Scientist: How does an antibody cover a surface where oily helical side chains lie among charged groups and exposed loop backbone? That is the problem at this site on an ELMO domain-containing protein from Mesangiospermae.

The target: MFLCIITESFQRLLNKQDGHRAEWEYPFAVAGINISFMLTQMLDLKAGYPSSLSGICFLQLLEDDEMAFDNLFCVAFQMMDAQWLAKRATYMEFNDVLKSTRMELELELALEGISSVKDLPAYNLLR

The starting antibody Fv: VH: QVQLVQSGAEVKKPGESVKVSCKASGYTSTKRPIHWVRQAPGQGLEWMGWIIPRNGKKQYNEKFKGRVTITADKSTSTAYMELSSLRSEDTAVYYCARWAVGVQYWGQGTTVTVSS VL: DIQMTQSPSSLSASVGDRVTITCKASQNIDIYLAWYQQKPGKAPKLLISSANILGSGVPSRFSGSGSGTDFTLTISSLQPEDFATYFCQQIYRLPFTFGQGTKVEIK

Colleague: H: and L: mark the binder's heavy and light chains, and unprefixed residues are the target's. Numbering is sequential along each chain. All structures and binding outcomes here are computed rather than measured.

Scientist: Is H:R98Y likely to gain or lose affinity?

Colleague: Likely to lose a great deal. H:R98, in CDR-H3, forms a salt bridge with E112 in a target loop. The variant cannot be placed reliably, plausibly because neutral tyrosine leaves that charge unpaired. The starting design remains the baseline, which changes only when a step improves on it.

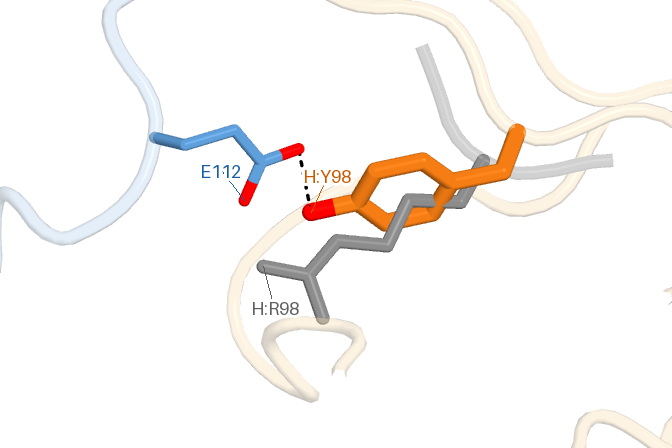
H:R98Y beside E112, with the old side chain gray, the new one orange and the target blue. Dashes in these pictures mark polar contacts in a single prediction; the text counts only contacts that most of the models share.

Scientist: How does H:R54M with L:L94Y compare with the baseline?

Colleague: It falls far short in predicted affinity. H:R54 in CDR-H2 pairs with D64, and L:L94 in CDR-L3 rests against S51. Methionine removes a charge and tyrosine adds bulk. Either could explain why no dependable binding geometry emerges.

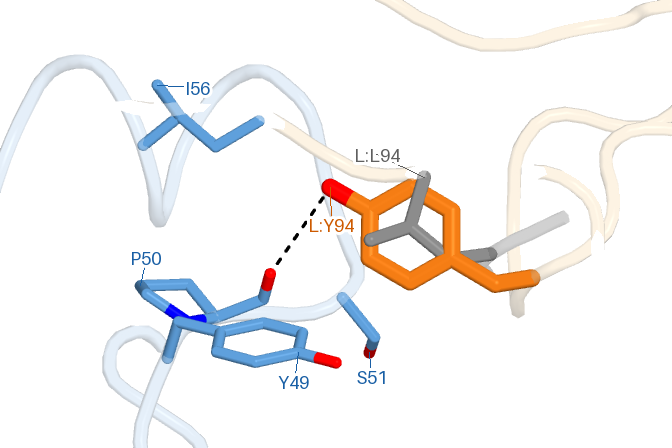
L:L94Y with Y49, P50, S51 and I56.

Scientist: Weaker or stronger with H:A100I and L:R93E?

Colleague: Much weaker, as modelled. Little H:A100 sits against E112, while L:R93 grazes S51. Branched isoleucine may crowd the target loop, but the new contacts are uncertain, and the charge reversal could also contribute.

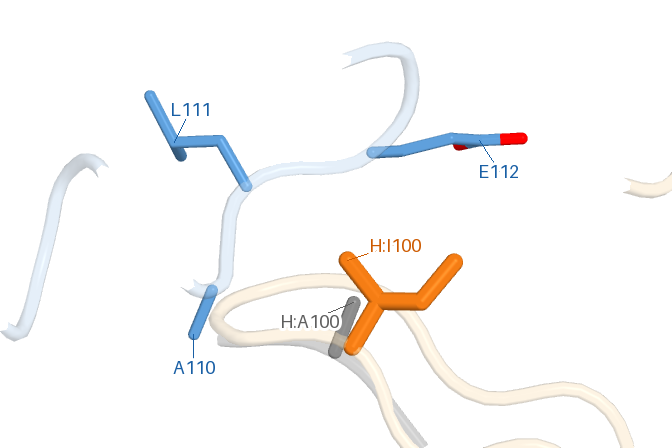
H:A100I with A110, L111 and E112.

Scientist: Tell me if H:R32H with L:I53S compromises binding.

Colleague: Yes, predicted binding suffers badly. H:R32 in CDR-H1 touches C57 and hydrogen-bonds to the backbone of L109, L111 and I114, while L:I53 lies against L107. Histidine has less reach and serine less oily surface, and the variant finds no convincing fit.

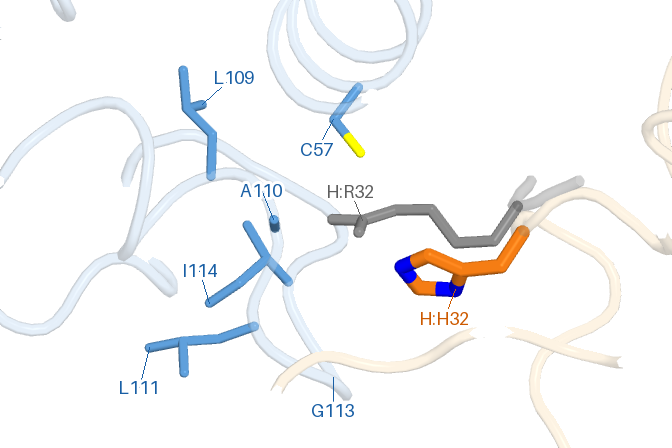
H:R32H overlaid on the baseline pose, near C57, L109, L111 and I114.

Scientist: Would H:R32S alone gain or lose affinity?

Colleague: It is expected to lose heavily. Again the placement is unreliable, but this time a single edit is responsible. Serine is probably too short to reach the backbone oxygens that arginine engages.

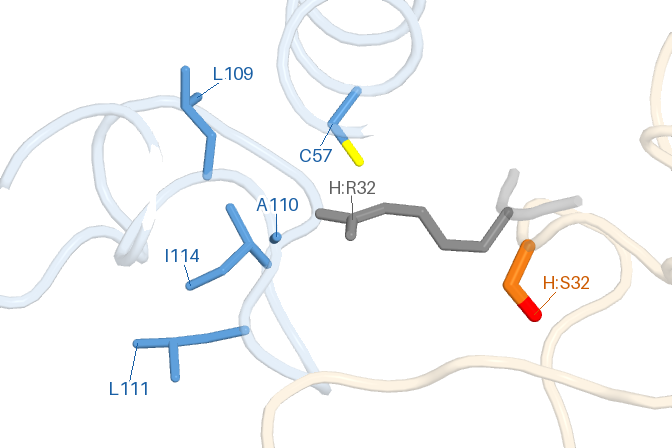
H:R32S overlaid on the baseline pose, near C57, L109, L111 and I114.

Scientist: How does H:R54W with L:L94I measure up?

Colleague: Far below the baseline in computed affinity. Tryptophan cannot replace the salt bridge to D64, and isoleucine moves the branching beside S51. With no trustworthy complex and the same two positions changed together again, their effects stay entangled.

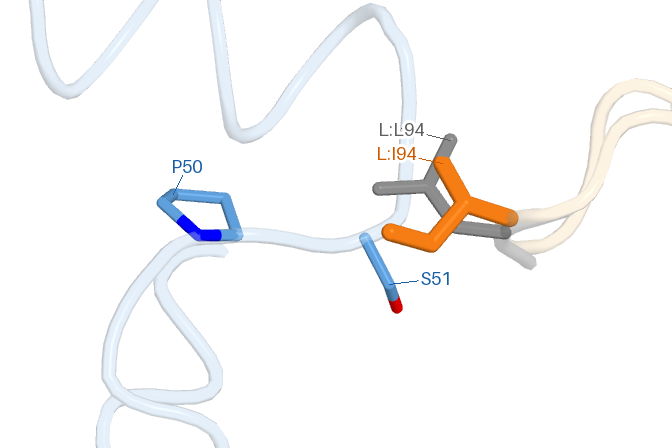
L:L94I overlaid on the baseline pose, beside P50 and S51.

Scientist: H:Q59W with L:F96I: weaker or stronger?

Colleague: Much weaker, by prediction. H:Q59 leans on Y49, and L:F96 brushes S51. Adding a bulky ring at one position or removing one at the other may spoil the fit around this loop, though the new arrangement is unresolved.

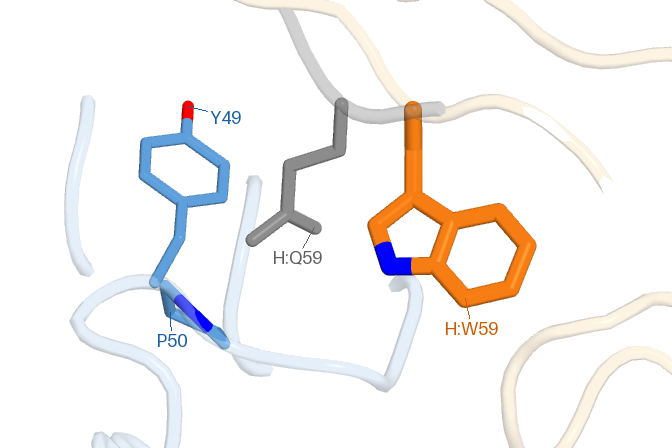
H:Q59W with Y49 and P50.

Scientist: Does L:D30E compromise binding?

Colleague: No, it greatly strengthens predicted binding. The CDR-L1 aspartate only skims K99, whereas glutamate forms a salt bridge with R102. One extra methylene apparently brings the same charge within reach.

Elsewhere, H:N55 gains a hydrogen bond to Y49 and H:V101 meets L111, while H:K31 loses its bond to S115 and heavy-chain packing on I56 and Q60 loosens. This becomes the baseline.

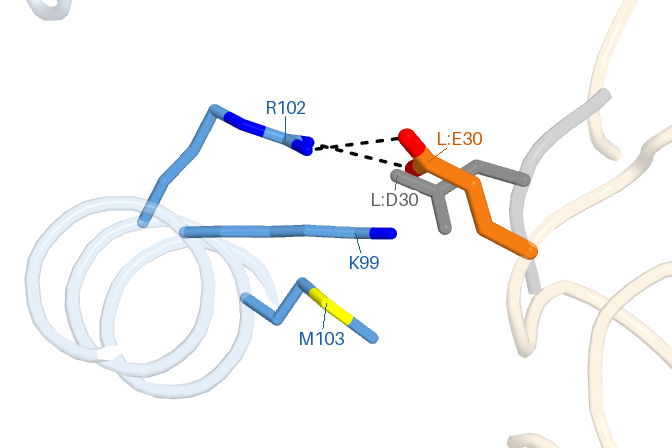
L:D30E with K99, R102 and M103.

Scientist: Assess whether H:P33A with H:W99F gains or loses affinity.

Colleague: Likely to gain. The proline has only glancing contact with L53 and I56. Alanine makes a backbone hydrogen bond to Q60, plausibly through the amide hydrogen that proline lacks. H:F99, like the tryptophan, hardly reaches L53.

The binder also shifts, bringing H:W50 onto P50 and moving H:I52 from Y49 and I56 to L59 and Q60. Neither edit can take sole credit, and both join the baseline.

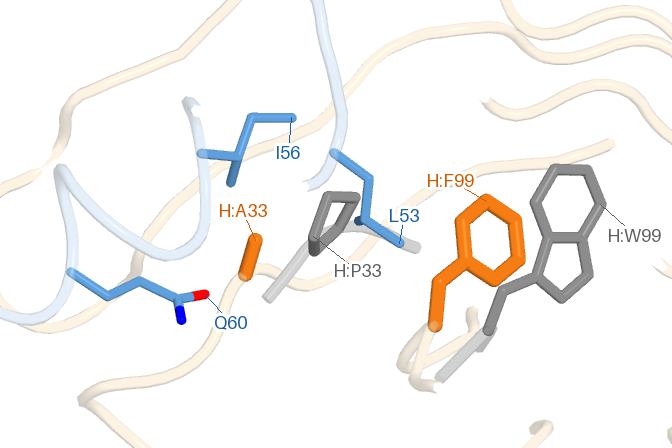
H:P33A and H:W99F with L53, I56 and Q60.

Scientist: How does H:A33T with L:L94A compare?

Colleague: Its predicted affinity falls short. Threonine adds packing on I56 and a further hydrogen bond to Q60, and L:A94 keeps the backbone bond and packing with S51. However, H:R32 loses its bond to L111, and H:W50 and H:Q59 lose interactions with P50. Those losses may outweigh the local gains.

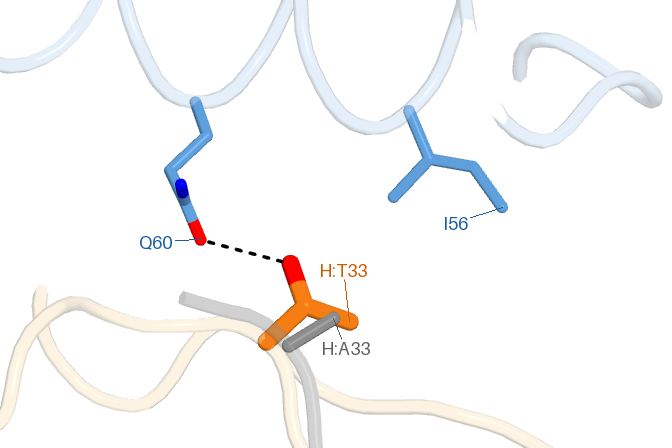
H:A33T with I56 and Q60.

Scientist: Weaker or stronger with H:R32K and L:Y32F?

Colleague: Stronger, as modelled. Arginine bonds to the backbone of L111 and I114, and lysine to that of E112 and I114. Unlike histidine or serine, it remains a long, positive donor, which seems to suit this loop.

Phenylalanine trades a hydrogen bond to E106 for packing against it, while L:E30 ends up near that residue's like charge. Which edit helps is unclear, and both enter the baseline.

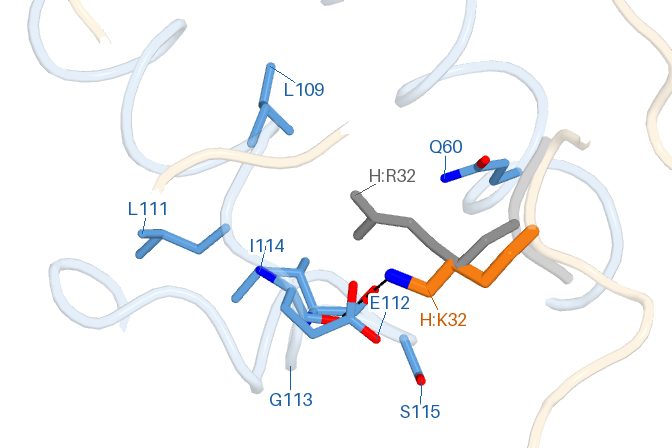
H:R32K with nearby residues including L111, E112 and I114.

Scientist: Tell me if H:K57N compromises binding.

Colleague: No, predicted binding is about the same. Both side chains rest on L59, so this CDR-H2 contact seems to need neither lysine's length nor its charge. The baseline keeps lysine.

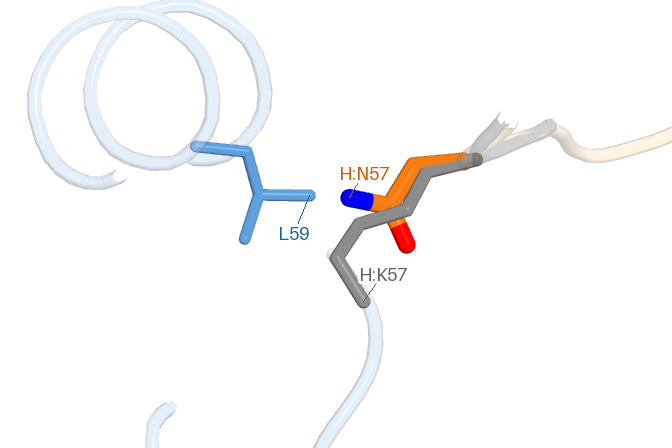
H:K57N beside L59.

Scientist: Is H:K57N together with L:R93Y likely to gain or lose affinity?

Colleague: Likely to lose a lot. H:N57 still meets L59, but tyrosine only brushes S51 and S52, where arginine packs against S51. The salt bridge from L:E30 to R102 also disappears. Since H:K57N alone is neutral, suspicion falls on L:R93Y, perhaps acting through that lost bridge.

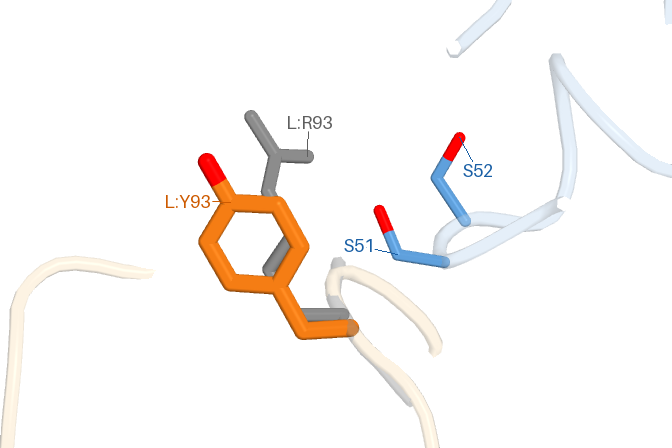
L:R93Y with S51 and S52.

Scientist: Where does L:F32V with L:R93V stand against the baseline?

Colleague: Below it in expected affinity. L:V93 preserves the packing on S51, but L:V32 has no lasting target contact, whereas the ring reaches E106. That gap is a plausible cost, although heavy-chain packing on L59 and P50 also diminishes.

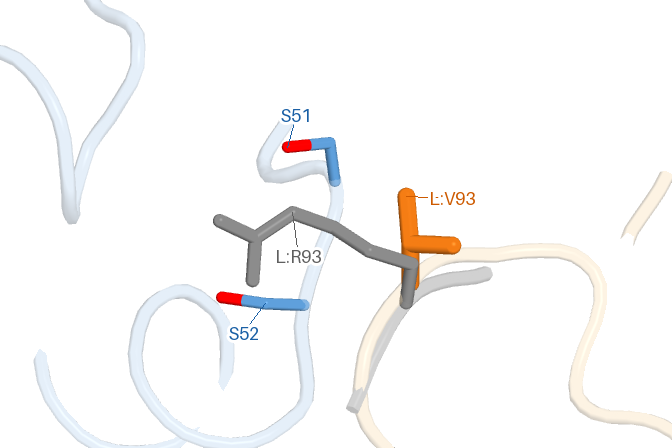
L:R93V with S51 and S52.

Scientist: H:R54Y with L:S50Y: weaker or stronger?

Colleague: Weaker, by prediction. In CDR-L2, serine scarcely meets L107, while tyrosine lies against E106 and L107 and bonds to the E106 backbone. H:Y54 keeps the packing on E63 but gives up the D64 salt bridge, and H:K31 loses its bond to S115. The added surface may not repay those polar losses.

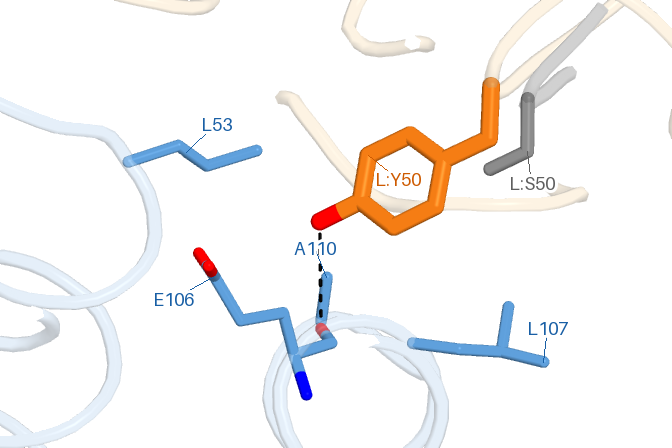
L:S50Y with L53, E106, L107 and A110.

Scientist: Does H:K31A with H:Y105R compromise binding?

Colleague: Yes, computed binding weakens. H:K31 pairs with D64 and bonds to the S115 backbone, and alanine does neither. H:Y105 lies against E112, which arginine hardly touches despite its complementary charge. Either edit could be costly.

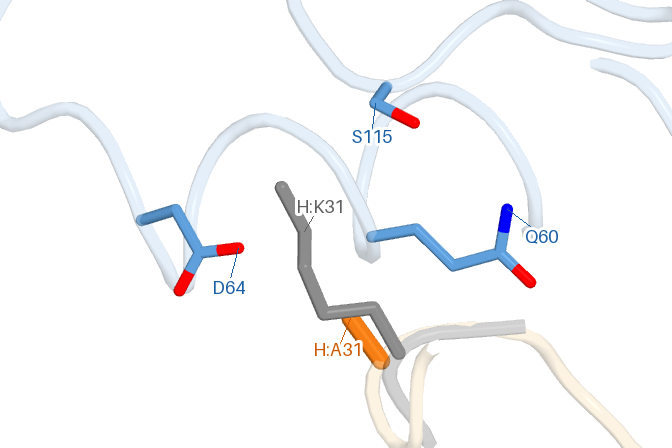
H:K31A with Q60, D64 and S115.

Scientist: Would H:N55Q with L:S50D gain or lose affinity?

Colleague: Likely neither; predicted affinity holds. Glutamine moves the hydrogen bond from E63 to the L59 backbone, and aspartate settles against L107. H:R54 gains a salt bridge with E63 while H:K32 loses its bond to E112, so the changes may cancel. The baseline stays.

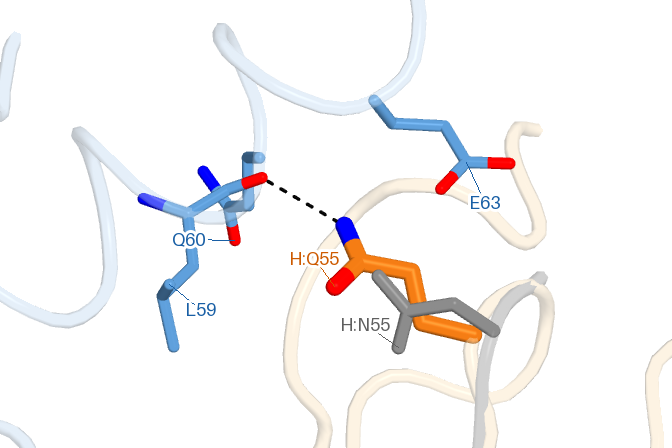
H:N55Q with L59, Q60 and E63.

Scientist: Which design comes out best overall?

Colleague: The one carrying L:D30E, H:P33A, H:W99F, H:R32K and L:Y32F. It is predicted to bind far better than the start, with a confidently modelled interface.

Its sequence: VH: QVQLVQSGAEVKKPGESVKVSCKASGYTSTKKAIHWVRQAPGQGLEWMGWIIPRNGKKQYNEKFKGRVTITADKSTSTAYMELSSLRSEDTAVYYCARFAVGVQYWGQGTTVTVSS VL: DIQMTQSPSSLSASVGDRVTITCKASQNIEIFLAWYQQKPGKAPKLLISSANILGSGVPSRFSGSGSGTDFTLTISSLQPEDFATYFCQQIYRLPFTFGQGTKVEIK

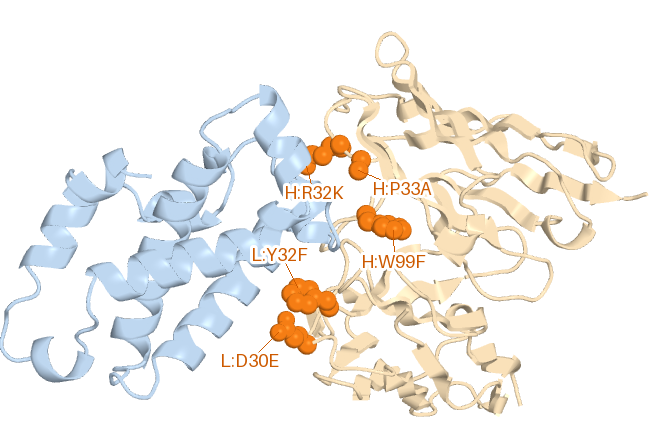
The whole final complex, with the target pale blue, the binder pale orange and side chains that differ from the start as orange spheres.

Scientist: So what does this target want from a binder?

Colleague: The predictions favor charged side chains long enough to reach their partners. Single edits make the clearest case for L:E30 against R102, H:R98 against E112, and a long, positive donor such as H:K32 against the backbone around I114.

Paired edits suggest keeping positive H:K31 and H:R54 near D64, small H:A33 with its backbone available to Q60, small H:A100 beside E112, and an aromatic ring such as L:F32 on E106. Around these, H:W50, H:I52, H:V101, L:I31 and L:I53 supply hydrophobic packing, while H:K57 and H:N55 tolerate the polar replacements tried.

The predictions disfavor trading salt bridges for aromatic or oily bulk, and probably also placing large rings against the loop from Y49 to S52. A new contact is best weighed against whatever it displaces elsewhere.